Mutations in a minibinder against tetratricopeptide repeat protein 32

The target is tetratricopeptide repeat protein 32 from Calidris pygmaea.

Target sequence: LEESNEEEEEEEDYEKEEEWIGFSQQWDAVQAFTEAVKLNPREHRLFGNRSYCYEKLQRYEEALRDAEMSLRLQPGWPKGFFRKGKALRGLKRYAEAARTFEELLRLDSANAEASAQLEACRALLRVSPWPCHPQPCHPWLLPCGV

Starting binder sequence: SSSVEKQLAGLLIRLIRAADDSDDSDDDDDDDSDIDDIFEELEQILKKNAGSKEDQKSVIKIAIAILAAFKVMRSN

Modelled complex:
């Protein structure tokens, strides 16, 4: 009758539960901010915080939507631009992300995180167009299908 | 229910404002007291709604969501 070692499974599941709780907590945070938006729909920090949660969940379109709403409510908010740039980068829209981080830097020119993000987006632009759009003629490579 | 959900959403808005003020505080001794008051009120709501198993589970999940939202605000 003592077939299962449920106590040992509970301890091994302890680490899995902590990781799941952390992921579930990000979704719970989204729900909490959503309920708070119903009570105060003009508080831009609610949308900025929800955008952060969506970005951590890799829900980049939702993150972008909320970042843009935060900027509609508070147009000069540097954190709103940062959230928008991160969401655009997650969507691989690197040119738009770079322009967004440039706008942040006009508002807060000493922001080291924004400068690092801008440099990263510019580097990704140089690499992304080349792998996705290979040149048909290389001196040492044959074009495909030719 | 919906009344409890509104009370908890109101507490979250108070947490957002208290957490935002603590970033700049040389003068903000009140922020620690306000946050303690908010969590104390959350505890009272949980005790009042500990009647049924479903109500307990729902209220506990919302309390965990508020704590997660607070952690997000502190990481921001």
């Amino acid at each position: 009758l003592e077939e299962s070692n449920e106590e040992e499974e509970e301890e091994e599941d302890y680490e899995k539960e902590e990781e799941w709780i952390g992921f579930s907590q990000q979704w719970d945070a989204v729900q909490a901010f959503t309920e708070a938006v119903k009570l105060n729909p003009r508080e831009h920090r609610l949308f900025g915080n929800r955008s952060y949660c969506y970005e951590k969940l890799q829900r980049y379109e939702e993150a972008l939507r909320d970042a843009e709403m935060s900027l509609r409510l508070q147009p000069g908010w540097p954190k709103g631009f940062f959230r928008k740039g991160k969401a655009l980068r997650g969507l691989k829209r690197y040119a738009e992300a770079a322009r967004t981080f440039e706008e942040l830097l006009r508002l807060d020119s000493a922001n080291a995180e924004a400068s690092a993000q801008l440099e990263a987006c510019r580097a990704l632009l140089r690499v992304s167009p080349w792998p996705c759009h290979p040149q048909p003629c290389h001196p040492w490579l044959l074009p495909c299908g030719v | 229910s919906s009344s409890v959900e509104k009370q908890l959403a109101g507490l979250l808005i108070r947490l957002i404002r208290a957490a935002d003020d603590s970033d700049d505080s040389d003068d903000d001794d009140d922020d620690d007291s306000d946050i303690d008051d908010i969590f104390e009120e959350l505890e009272q709501i949980l005790k009042k709604n500990a009647g049924s198993k479903e109500d307990q589970k729902s209220v506990i999940k919302i309390a965990i969501a508020i704590l997660a939202a607070f952690k997000v605000m502190r990481s921001n």

All structures and effects described here come from a computational model's assessment of the interface, and none is measured.

(1) Ala69Val enlarges a residue in the binder's third helix that rests against target Ala29 and Phe33. The variant underperforms the starting design in silico. It yields no reliable pose, and a plausible inference is that the space holds a methyl group but not a branched side chain.

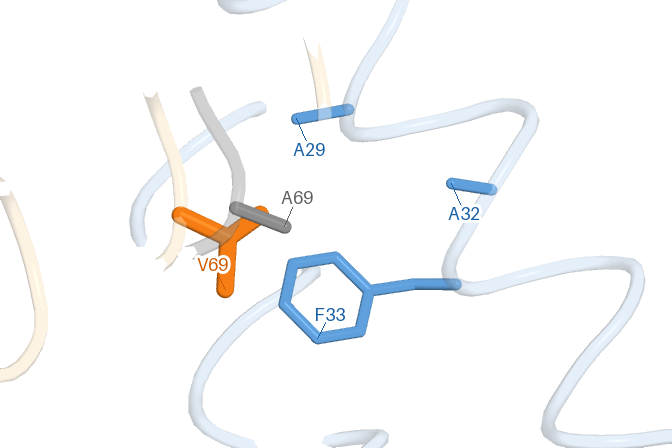
Ala69Val beside target Ala29, Ala32 and Phe33, with the old side chain gray, the new one orange and target residues blue. Each close-up shows one of several predicted models, with close polar atoms joined by dashes; only those that persist from model to model count as bonds in the text.

(2) Asn76Asp alters the binder's terminal residue, which hydrogen-bonds to target Asn49 and Arg83. Predicted binding is weaker, and the model cannot place the binder with confidence. Although a negative charge might suit arginine, aspartate lacks the amide donor that may be needed at Asn49.

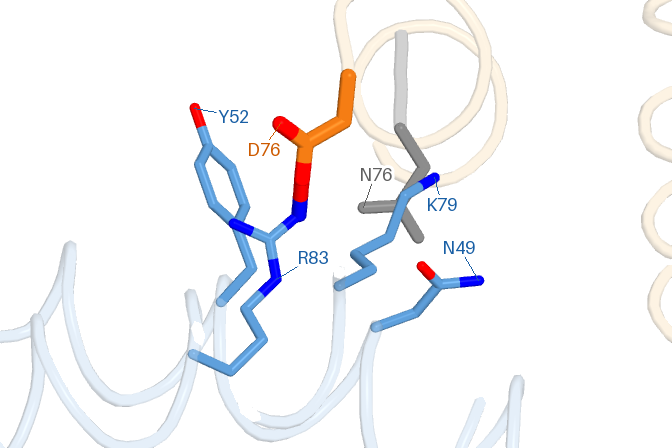
Asn76Asp with target Asn49, Tyr52, Lys79 and Arg83.

(3) Ile13Phe replaces a first-helix residue that leans on target Ala36. The mutation is predicted to weaken binding, so the starting design remains the incumbent. No dependable arrangement emerges, perhaps because the rigid ring cannot fit where the helices meet.

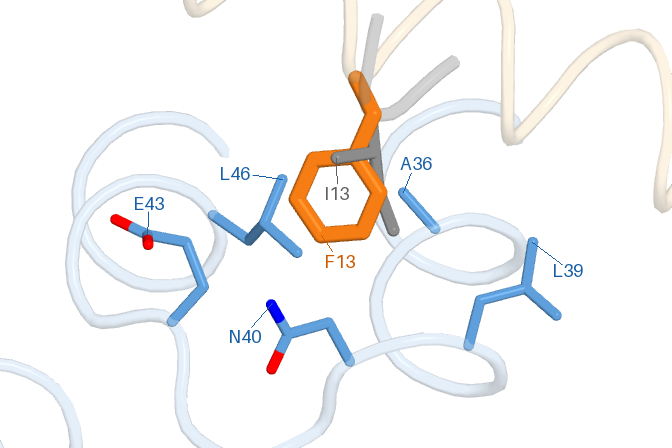
Ile13Phe with target Ala36, Leu39 and Leu46.

(4) Ala65Gln lengthens a third-helix residue that touches target Asp28. This variant outperforms the incumbent by a wide margin in silico and replaces it. Glutamine retains Asp28 and reaches target Gln31, while binder Ala68 and Val72 gain contact with target Asp28 and Ala29, respectively; the hydrogen bond from binder Asn76 to Arg83 disappears. A flexible, polar side chain probably suits this polar edge and helps seat the helix.

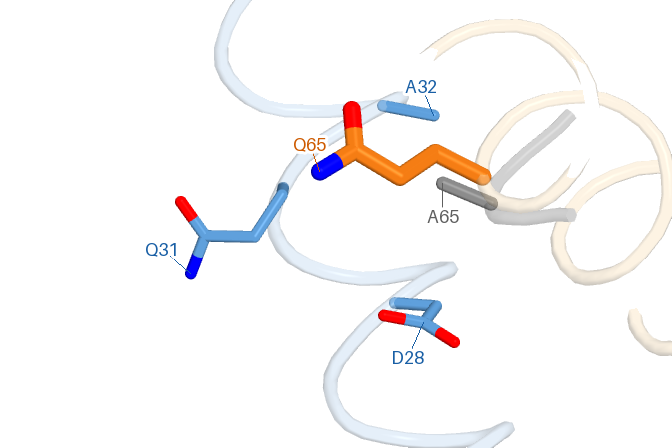
Ala65Gln with target Asp28, Gln31 and Ala32.

(5) Ile16Val+Ile60Asn changes one residue lying against target Arg45 and Leu46 and another with no persistent target contact. Predicted binding is much stronger, and both mutations are carried forward. Val16 keeps the same partners, and Asn60 stays off the interface. The first helix gains contacts from Ala9 to target Ala36 and Ile13 to target Leu46, plus a salt bridge from Arg17 to target Glu43. Ala9 releases target Glu35 and Leu39, and Leu12 releases Ala36. The smaller valine may let the helix settle differently, but neither mutation can be credited alone.

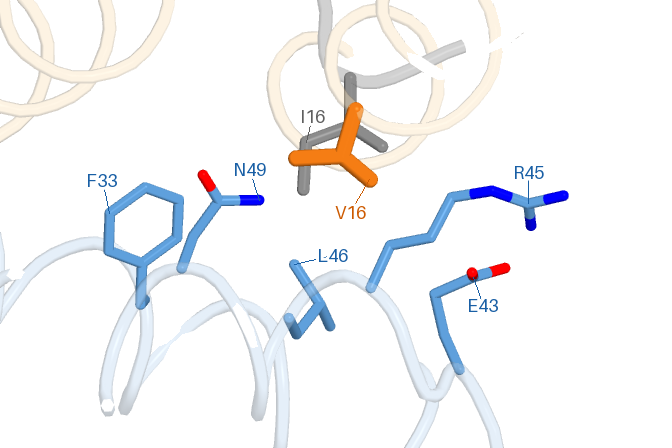
Ile16Val with target Phe33, Arg45 and Leu46.

(6) Ile64Phe+Ile66Val alters residues that only graze target Asp28 and Ala32, respectively. In silico the variant is level with the incumbent, which is retained. Both replacements remain just as peripheral, which probably explains the tolerance, although binder Met73 loses contact with target Asn49.

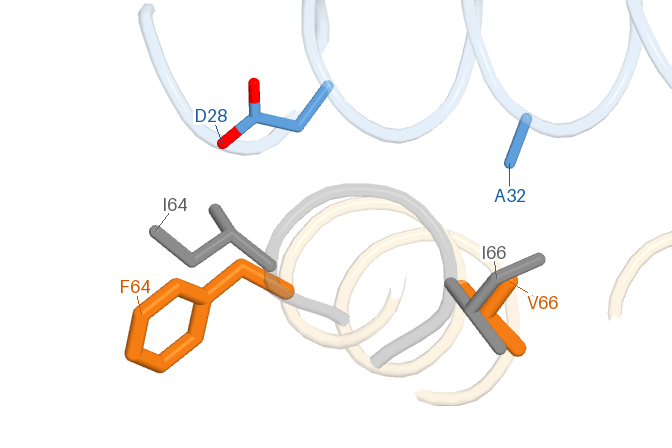
Ile64Phe+Ile66Val with target Asp28 and Ala32.

(7) Arg74Leu removes a charge from a third-helix position that has no regular partner on the target. Predicted binding is essentially unchanged, and the mutation is not kept. Leucine finds no partner either. Binder Lys6 now touches target Leu39 and binder Asp23 forms a salt bridge with target Arg45, without evident benefit.

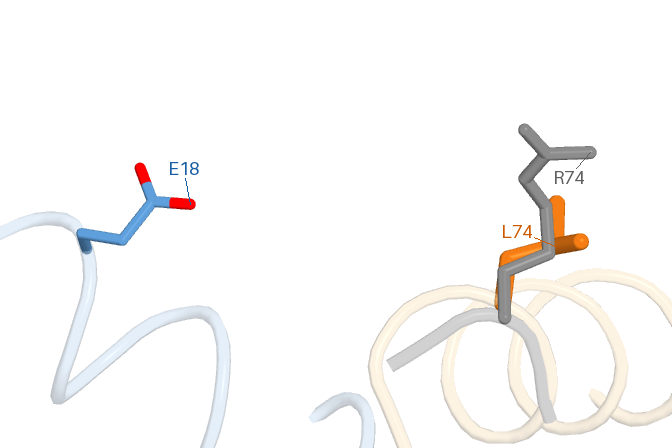
Arg74Leu with target Glu18.

(8) Gly10Ala adds a methyl group where the first helix brushes target Leu39. The variant performs much like the incumbent in silico and is set aside. Alanine generally favors helices, but its contact with Leu39 remains marginal and seems to add little.

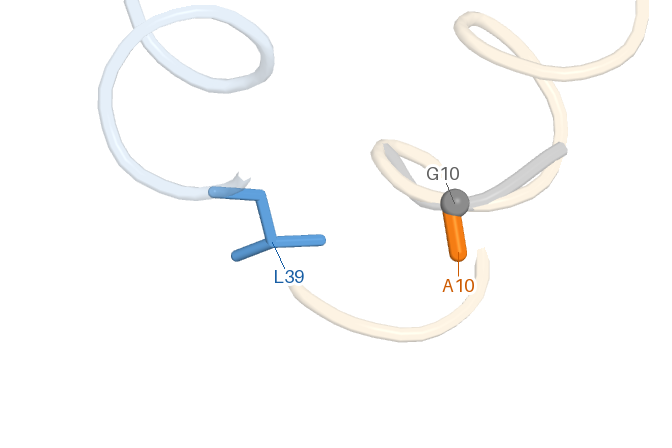
Gly10Ala with target Leu39.

(9) Ala69Leu puts a longer side chain in place of the alanine nestled against target Ala29 and Phe33. It is predicted to weaken binding greatly. Leucine keeps Phe33 but loses Ala29, and binder Gln65 and Ala68 part from target Gln31 and Asp28, respectively. Together with the valine result, this suggests that bulk at position 69 pushes the third helix out of place.

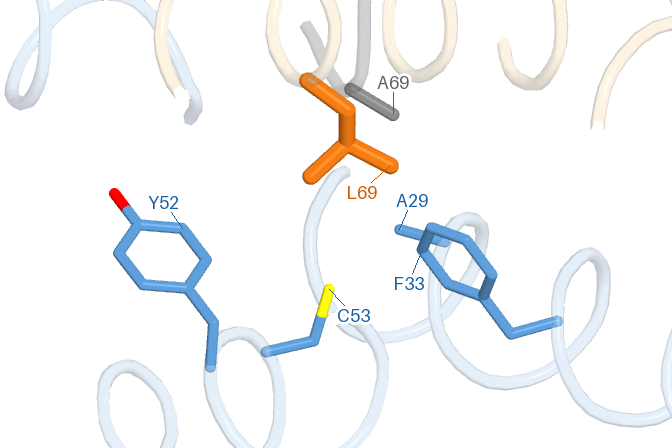
Ala69Leu with target Ala29, Phe33, Tyr52 and Cys53, the old binder being overlaid on the new pose.

(10) Gln65Phe substitutes an aromatic ring for the amide that meets target Asp28 and Gln31. The variant underperforms the incumbent in silico. Phenylalanine abandons both for target Ala32; binder Ala68 loses Asp28, and Ala69 and Val72 lose target Ala29, although binder Ser75 gains target Tyr52. The earlier gain from glutamine therefore seems to depend on polarity or flexibility, beyond size alone.

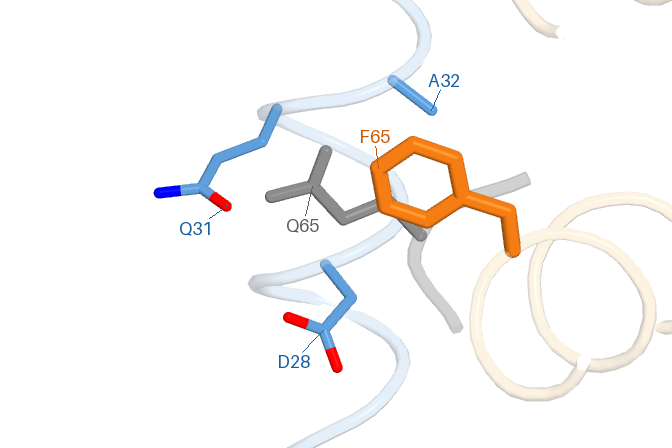
Gln65Phe with target Asp28, Gln31 and Ala32.

(11) Glu5Asn+Asp20Tyr removes two acidic groups: binder Glu5 lies against the like-charged target Glu35, while binder Asp20 forms salt bridges with target Arg45 and Lys79. Together they give weaker predicted binding. Asn5 has no lasting contact, whereas Tyr20 touches target Arg45, Asn49 and Trp77 and hydrogen-bonds to Asn49. Binder Asp21 picks up a salt bridge to Arg45, but Ile13 loses target Leu46. Giving up the Asp20 salt bridges may outweigh the new contacts, though the mutations are not tested separately.

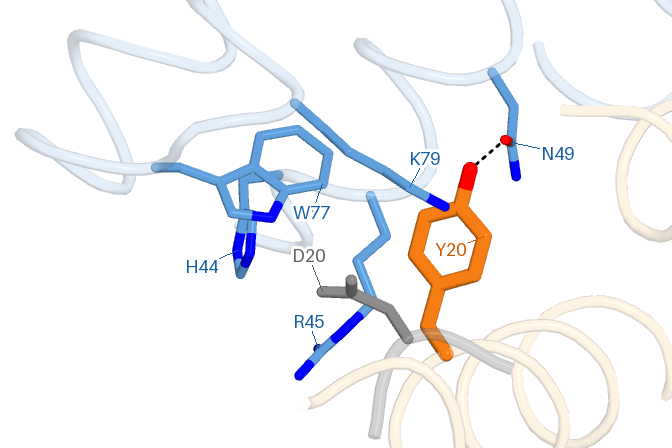
Asp20Tyr with target Arg45, Asn49, Trp77 and Lys79.

(12) Leu12Tyr changes a first-helix residue seated on target Ala32 and Phe33. Predicted binding is far weaker, and no trustworthy pose results. This nonpolar patch probably accommodates neither the larger ring nor a buried hydroxyl.

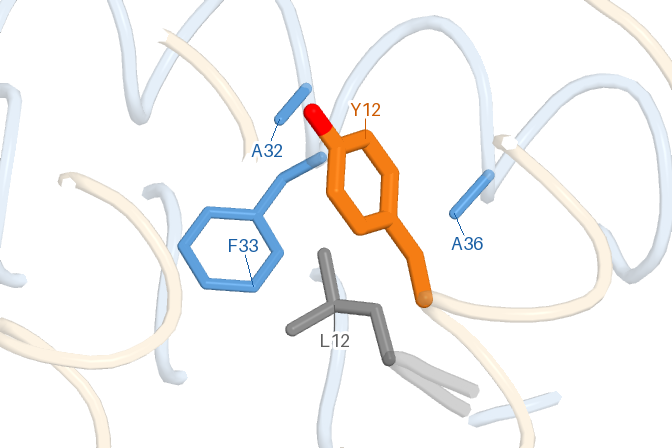
Leu12Tyr with target Ala32, Phe33 and Ala36.

(13) Phe70Tyr adds a hydroxyl to a third-helix residue that makes no sustained target contact. The variant outperforms the incumbent in silico and takes its place. Tyr70 also stays clear of the target. Binder Ala9 and Leu12 regain target Leu39 and Ala36, respectively, while Met73 loses target Asn49. Direct contacts do not explain the gain, which may arise through the binder's own fold.

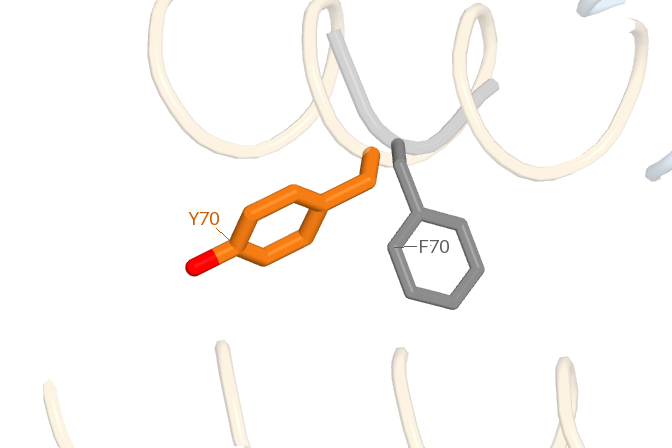
Phe70Tyr, with no target residue near enough to draw.

(14) Gln65Val+Met73Phe replaces the glutamine spanning target Asp28, Gln31 and Ala32 and the methionine resting on target Phe33. The pair is predicted to weaken binding severely. Val65 exchanges Gln31 for target Ala29, and Phe73 leaves Phe33 for target Asn49. Binder Leu12, Ala68 and Ala69 lose target Ala36, Asp28 and Ala29, respectively. Either the lost amide or the stiffer ring could be responsible.

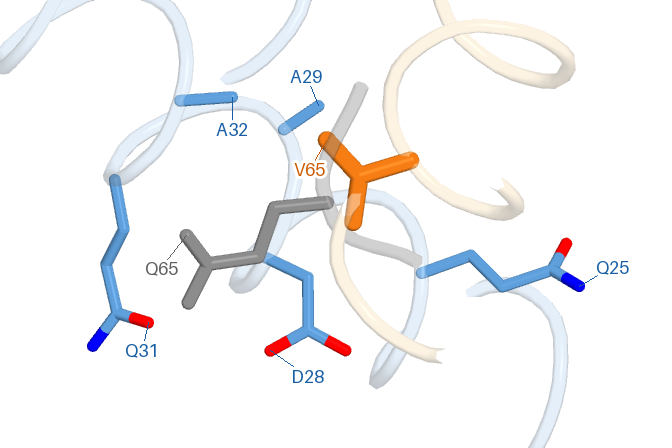
Gln65Val with target Asp28, Ala29, Gln31 and Ala32.

(15) Leu12Tyr+Arg74His alters the leucine now touching target Ala32, Phe33 and Ala36, along with an arginine outside the interface. The variant underperforms the incumbent markedly in silico. Its pose is uncertain. Tyr12 is the likely cause, since it has the same effect alone and position 74 tolerates leucine.

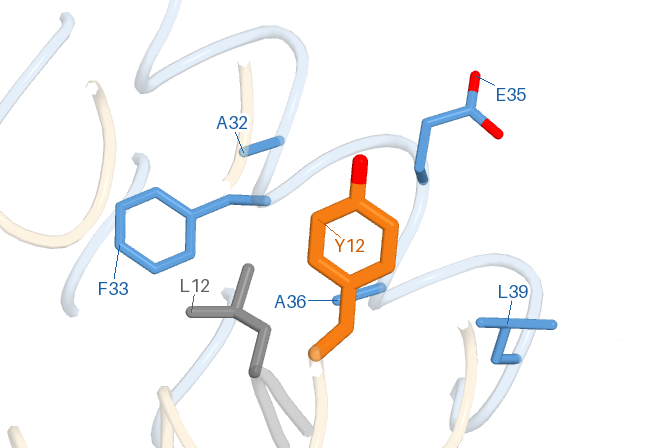
Leu12Tyr with target Ala32, Phe33 and Ala36.

(16) Lys53Pro changes a third-helix residue with no consistent target contact. Predicted binding is about the same, and the incumbent stands. Proline likewise makes no contact, and its position near the start of the helix may explain why it is tolerated.

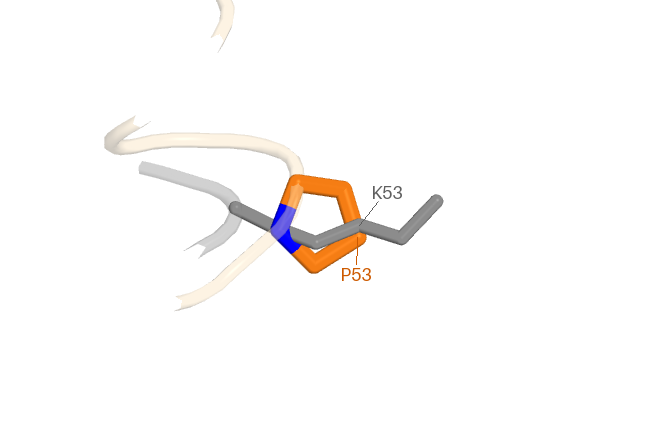
Lys53Pro, with no target residue within drawing range.

The best design is the thirteenth variant, carrying Ile16Val+Ile60Asn+Ala65Gln+Phe70Tyr. Its interface is modelled with confidence, and its predicted binding is far stronger than that of the starting design.

Final binder sequence: SSSVEKQLAGLLIRLVRAADDSDDSDDDDDDDSDIDDIFEELEQILKKNAGSKEDQKSVNKIAIQILAAYKVMRSN

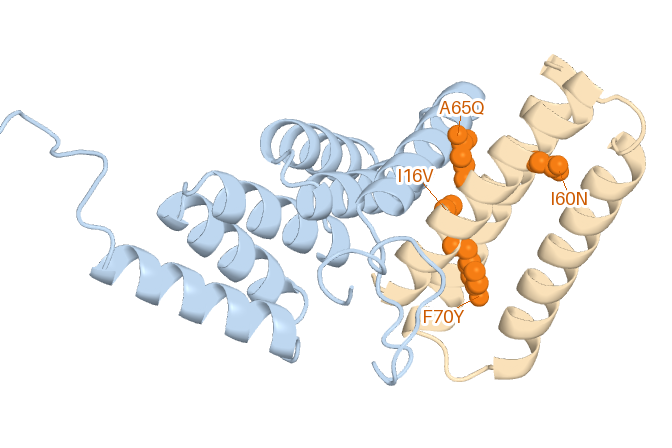
The final complex, with the target pale blue, the binder pale orange and side chains that differ from the start as orange spheres.

The predictions favor a binder that covers target Ala29, Ala32, Phe33, Ala36, Leu39 and Leu46 with closely fitting aliphatic side chains. Binder Leu12, Ile13 and Val16 supply these from the first helix, and Ala69 and Met73 from the third, with Val72 extending to target Tyr52 and Cys53. Position 69 appears to need a residue as small as alanine.

Around this core, the predictions favor polar partners: glutamine at binder position 65 for target Asp28 and Gln31, asparagine at 76 for target Asn49 and, less certainly, aspartate at 20 for target Arg45 and Lys79. Binder Arg17 pairs with target Glu43, though it is never varied. Away from the interface, Tyr70 is favored and Asn60 accompanies a gain, while positions 10, 53, 64, 66 and 74 accept substitution with little predicted effect. The changes to avoid are aromatic rings at 12, 13 and 65, added bulk at 69 and aspartate at 76.